Biochemist: The target is the ImmA/IrrE family metallo-endopeptidase from Eubacterium ventriosum: MNKGKQLETLVHFATSIGCHVSLVPLQYNDGRVKGKRIGIRATMSIDEYVHNIAHELAHIYLHTGEVDMNDKEKEAQAEGVANLIEGILEKC

The starting minibinder is: MRSSSSSSSESAILFRRFLREVREFVESTSKELYDGDDAEDDERVLRRAYDAISFLLKFIAYILA

The predicted pose of the binder on its target:
């Protein structure tokens, strides 16, 4: 699956589970989450969009409530899930 | 799909590979907890893995649909 199709697929999946992805003028972060809204920094490559959307989706699904994990553990889990999502998209 | 006649076989292969990759992911993200307490750490590791697996399965079901 080419990278443009990977991005389209991931955004459509995010929409299917009730999330909204938009490009925003972020200065300090690559992405931000508020509720089910995902804001992604506007000046990134397609690969970076796919990775950061997957990372933020993992936070929404896995870390929205109180969980027995510190911030460092949450970030590591989200990063691992994002890498697995990217691997699945590449193999499809 | 490159072949129309093999779609269900490929889904099963992808699912088994996915389960193996998820197992490896769980082990790598929770190794330090295994070196601690056995019963309580095992339950936390399983719960954390279950949540991640559930999300990844939802994603895979979407791809295959």
């Amino acid at each position: 699956m080419n990278k443009g199709k990977q991005l389209e697929t991931l955004v459509h999946f995010a929409t299917s589970i009730g999330c909204h992805v938009s490009l925003v003028p972020l200065q300090y972060n690559d992405g931000r989450v508020k509720g089910k809204r995902i804001g992604i920094r506007a000046t990134m490559s397609i690969d970076e969009y796919v990775h950061n959307i997957a990372h933020e989706l993992a936070h929404i699904y896995l870390h929205t409530g109180e969980v027995d994990m510190n911030d460092k553990e949450k970030e590591a889990q989200a990063e691992g899930v994002a890498n697995l999502i990217e691997g699945i998209l590449e193999k499809c | 799909m490159r072949s129309s006649s093999s779609s269900s076989s490929e889904s099963a292969i992808l699912f088994r590979r996915f389960l193996r990759e998820v197992r490896e992911f769980v082990e790598s993200t929770s190794k330090e907890l295994y070196d601690g307490d056995d019963a309580e750490d095992d339950e936390r590791v399983l719960r954390r893995a279950y949540d991640a697996i559930s999300f990844l399965l939802k994603f895979i079901a979407y791809i295959l649909a």

Structural biologist: Every structure and outcome here comes from computed predictions rather than measurements.

Biochemist: Does the R48→H/F59→H mutant, altered in the binder's second helix, lose affinity?

Structural biologist: The starting design has no reliable pose, so the original contacts are unknown. Yes, predicted affinity is lost. The mutant can't be placed reliably either, leaving the loss unexplained.

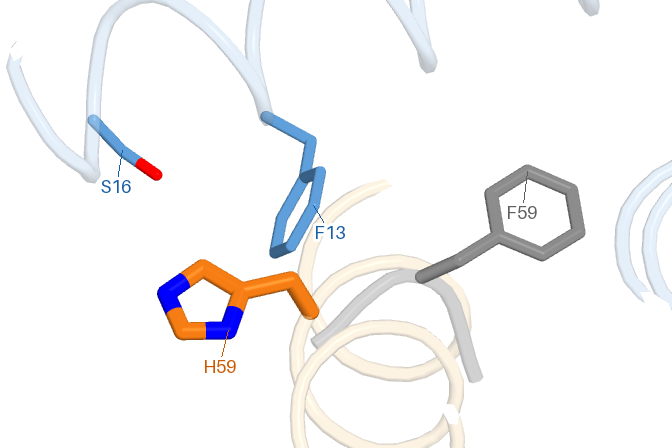
F59→H near target F13 and S16, with the old binder overlaid on the new pose, the old side chain gray, the new orange and the target blue. Here and below, any dashes link polar atoms that lie close in one sampled model; the discussion ignores those that don't recur across predictions.

Biochemist: Is R48→N alone, in that unplaced starting design, favourable or unfavourable for binding?

Structural biologist: Favourable in the prediction, making it the current lead. A defined pose appears, with N48 against target M69 and making a backbone hydrogen bond to target Q77. A short, neutral amide may fit here better than a long, charged arginine.

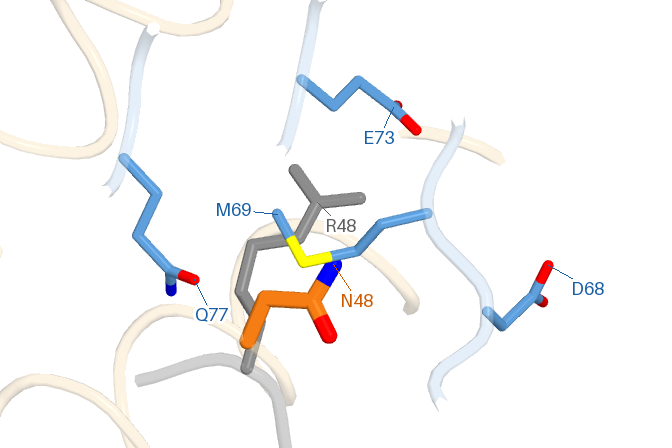
R48→N beside target D68, M69, E73 and Q77.

Biochemist: Would it bind better or worse after E21→L/F25→Y in helix 1?

Structural biologist: E21 has no stable partner, while F25 rests on target G80. Neither; predicted binding is similar, so the lead stays. L21 finds no steady contact, Y25 meets target L84, and binder L56 picks up target V81, apparently without net benefit.

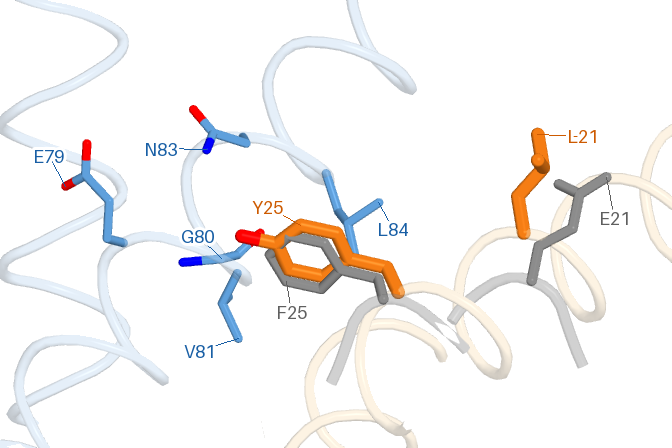
E21→L/F25→Y with target G80, V81 and L84.

Biochemist: I'm curious whether R17→E, at a helix 1 position with no lasting contact, holds the target more firmly.

Structural biologist: No, about as firmly in the model, so it isn't kept. E17 stays unengaged too, which may explain that, although binder E21 gains a salt bridge to target K91.

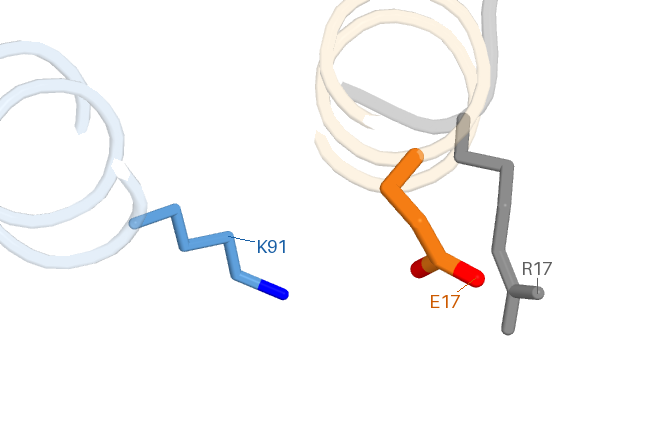
R17→E near target K91, with the old binder overlaid on the new pose.

Biochemist: Relative to the current lead, would F55→K/L56→M in helix 2 raise or lower binding?

Structural biologist: F55 nestles among target F13, L57, A58, Y61 and V81, and L56 touches target L84. Lower it sharply, the prediction says. No dependable pose remains. Burying lysine's charge in a hydrophobic pocket is a likely cause, though M56 may contribute.

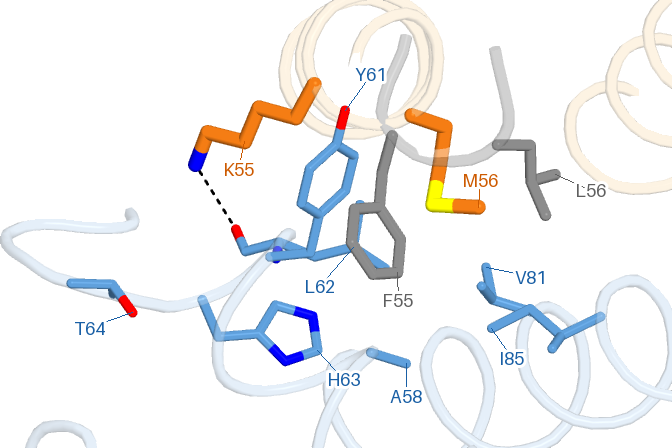
F55→K/L56→M with target A58, Y61, V81 and I85.

Biochemist: Does the helix 2 mutant R44→A/K58→F lose affinity?

Structural biologist: R44 lies against target D68, hydrogen-bonds to its backbone and forms a salt bridge with target E73; K58 touches target I17 and Y61. Yes, computed affinity falls, and the pose becomes uncertain. Alanine can't make those polar links, but either substitution could be responsible.

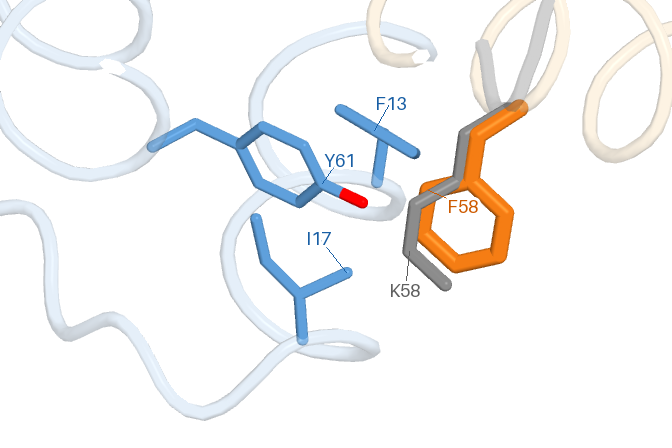
K58→F beside target F13, I17 and Y61.

Biochemist: In helix 1, F25 touches target G80 and S30 has no regular partner. Is F25→Y/S30→R favourable or unfavourable?

Structural biologist: Favourable, as modelled, and both join the lead. Y25 still touches G80, R30 stays free, and binder F55 loses target A58. These contacts don't explain the gain or assign it to either substitution.

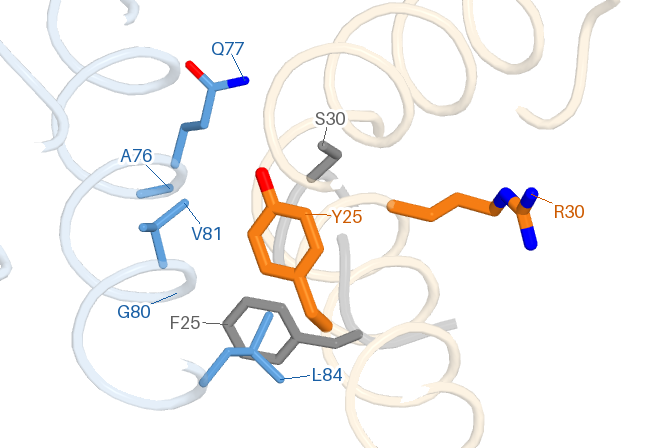
F25→Y/S30→R with target A76, G80 and L84.

Biochemist: I63, late in helix 2, leans on target C92. Would binding be better or worse after I63→D?

Structural biologist: Far worse, by prediction, with no trustworthy pose. Aspartate probably pays heavily for shedding water beside this largely nonpolar patch.

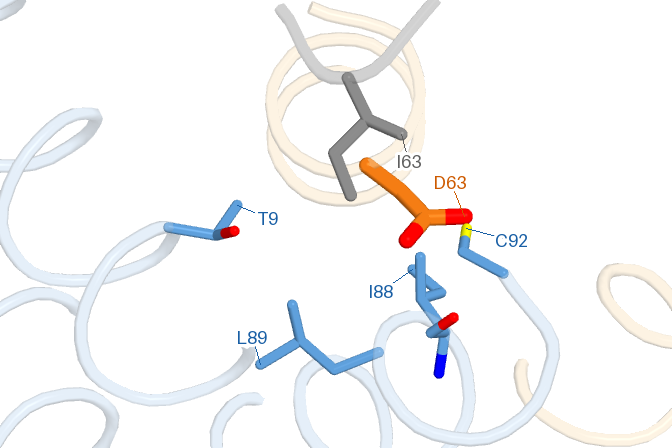
I63→D near target T9, I88, L89 and C92, with the mutant overlaid on the earlier pose.

Biochemist: Does E21→F/F55→I leave the target more firmly bound than the current lead does?

Structural biologist: E21 now touches target L84, and F55 sits among target F13, L57, Y61 and V81. No, less firmly in the prediction, and the placement is unclear. Branched isoleucine may fill the pocket less well than a flat ring, though F21's effect can't be separated.

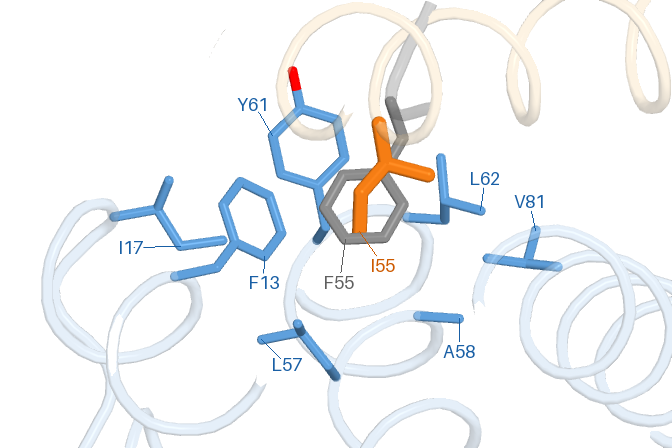
F55→I among target F13, L57, Y61 and V81.

Biochemist: R23 in helix 1 lacks a steady contact, and K58 touches target Y61. Would R23→D/K58→I raise or lower binding?

Structural biologist: Neither; expected binding is about unchanged, so the lead stands. D23 stays free, and I58 reaches target F13 as well as Y61. Binder L33 gains target A76 while binder I63 loses target C92, so the changes may cancel.

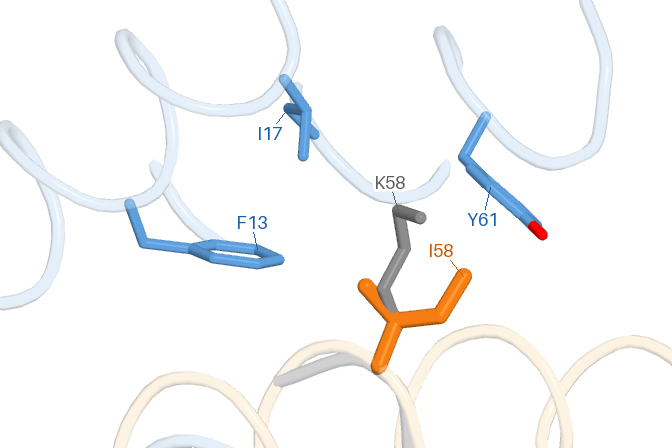
K58→I beside target F13, I17 and Y61.

Biochemist: With E21 on target L84 and K58 on target Y61, does the E21→L/K58→I mutant lose affinity?

Structural biologist: No, it gains predicted affinity and becomes the lead. L21 covers target L84 and G87, and I58 covers target F13 and Y61. Binder L33 gains target A76, while N48 trades target M69 for packing and another hydrogen bond with Q77. Nonpolar side chains plausibly suit both patches, though each substitution has appeared in a neutral pair and neither is tested alone.

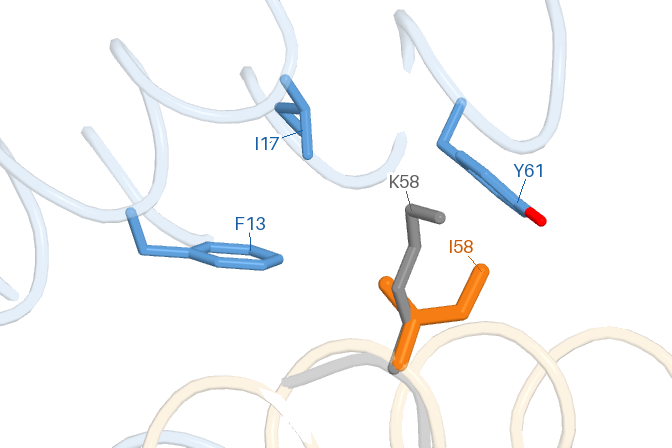
K58→I with target F13, I17 and Y61.

Biochemist: Neither R20 in helix 1 nor D37 in the loop consistently touches the target. Is R20→A/D37→G favourable or unfavourable?

Structural biologist: Favourable, computationally, and both carry forward. Neither new residue engages the target, so contacts offer no explanation. Alanine might support the helix and glycine ease the turn.

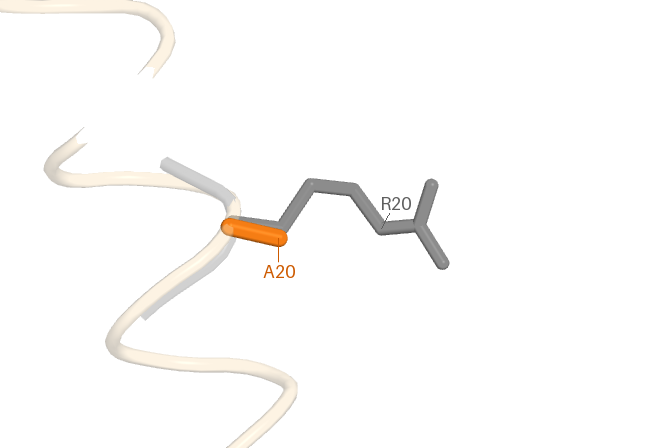
R20→A, with no target residue near enough to draw.

Biochemist: A52 in helix 2 only grazes target L62, Q77 and V81. Would binding be better or worse after A52→M?

Structural biologist: Much worse, the model indicates. M52 reaches target G80, V81 and L84, but binder Y25 shifts from target L84 to Q77, and N48 loses packing and a hydrogen bond with Q77, returning to target M69. The extra bulk seems to displace its neighbours.

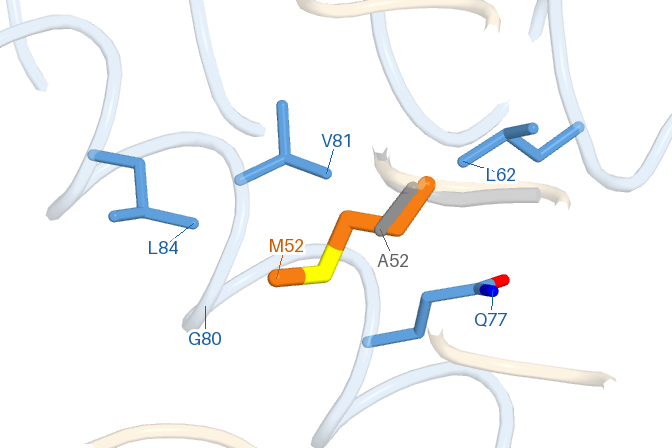
A52→M among target L62, Q77, G80, V81 and L84.

Biochemist: I wonder whether I60→K/Y62→L in helix 2 holds the target more firmly.

Structural biologist: I60 contacts target I88, and Y62 lies across target H12, F13 and S16. No, far less firmly by prediction, with no convincing pose. Charge beside I88, loss of the broad aromatic ring, or both could account for it.

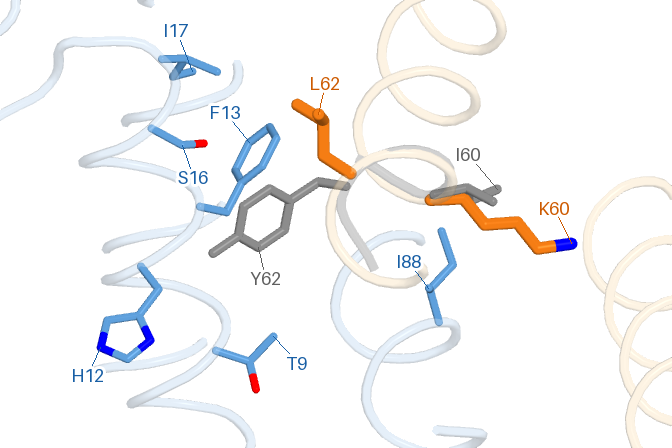
I60→K/Y62→L with target H12, F13, S16 and I88.

Biochemist: Y25 in helix 1 now spans target G80 and L84. Would Y25→V raise or lower binding?

Structural biologist: It is expected to lower it greatly. V25 keeps only L84. Binder L33 loses target K72 and A76, and Y34 its hydrogen bond to target E73, although R44 and N48 gain packing on target D68 and M69. Valine probably can't reach across the flat surface over glycine as a ring can.

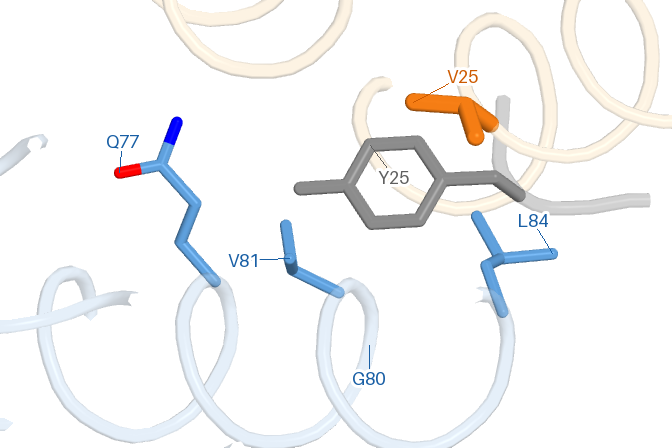
Y25→V beside target Q77, G80, V81 and L84.

Biochemist: Does the helix 2 mutant N48→H/I63→L lose affinity?

Structural biologist: N48 packs and hydrogen-bonds with target Q77, while I63 brushes target T9, I88, L89 and C92. Yes, the predicted loss is large. H48 keeps only the backbone bond to Q77 and settles against target M69 and E73; L63 no longer brushes L89. Losing the amide's hydrogen bond is a plausible cause, but it isn't isolated.

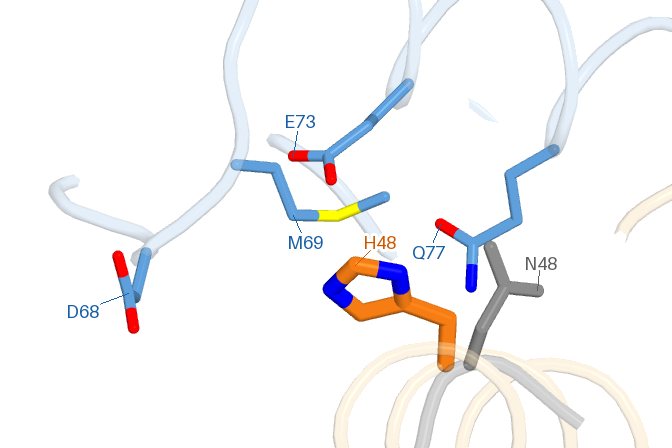
N48→H near target D68, M69, E73 and Q77.

Biochemist: F55 is enclosed by target F13, L57, A58, Y61 and V81. Is F55→W favourable or unfavourable?

Structural biologist: Strongly unfavourable in the model, and the binder can no longer be placed with confidence. Tryptophan is still aromatic, so the pocket probably can't accommodate its size or shape.

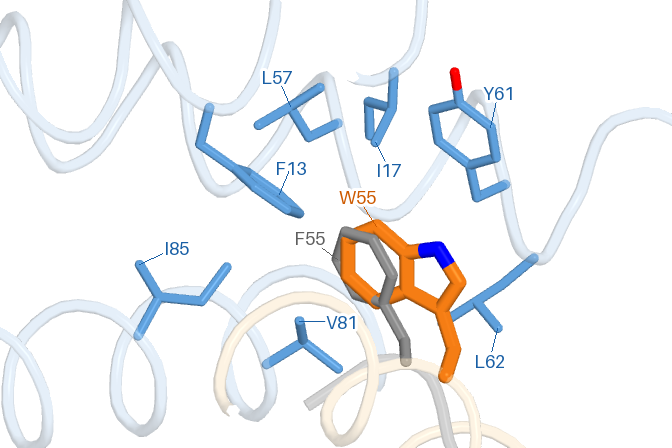
F55→W among target F13, L57, Y61 and V81.

Biochemist: F18 in helix 1 has no persistent target contact. Would binding be better or worse after F18→L?

Structural biologist: Better, as predicted, so it is kept. L18 only skims target I88, and binder R44 loses its hydrogen bond to target D68's backbone and its salt bridge with E73. The contacts don't account for the improvement.

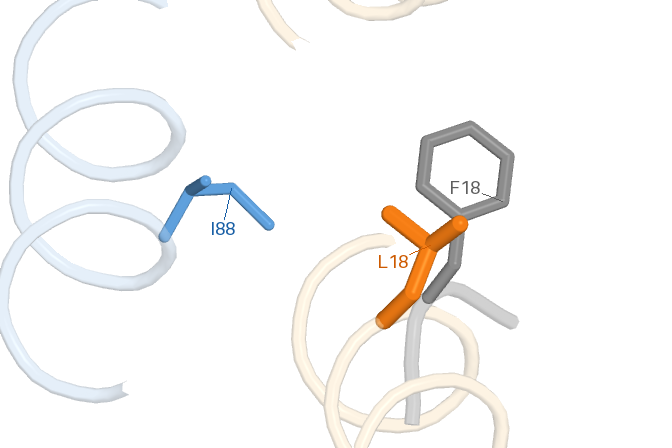
F18→L near target I88.

Biochemist: Which design is best overall?

Structural biologist: The one carrying F18→L/R20→A/E21→L/F25→Y/S30→R/D37→G/R48→N/K58→I, with a confidently modelled interface and far better predicted binding than the start: MRSSSSSSSESAILFRRLLALVREYVESTRKELYDGGDAEDDERVLRNAYDAISFLLIFIAYILA

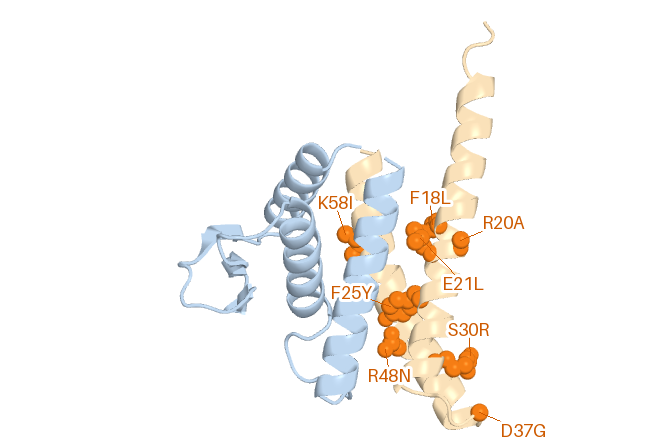
The final complex, with the target pale blue, the binder pale orange and side chains that differ from the start as orange spheres.

Biochemist: What does this target want from a binder?

Structural biologist: The predictions favour a closely fitted hydrophobic face with a polar edge. On binder helix 2, that means phenylalanine at 55 for the pocket of target F13, L57, Y61 and V81, with I58 and Y62 also covering F13. Binder L56, F59, I60 and I63 line the target's nonpolar stretch from L84 to C92. On helix 1, they favour leucine at 21, beside target G87 and I88, and an aromatic ring at 25 over target G80 and L84. At the edge, binder N48 hydrogen-bonds to target Q77 and Y34 to target E73, while R47 pairs with target D68.

They argue against enlarging binder A52 or F55, shrinking Y25, or putting aspartate at 63. Lysine at 55 or 60 and histidine at 48 also look risky, though that evidence comes only from paired substitutions.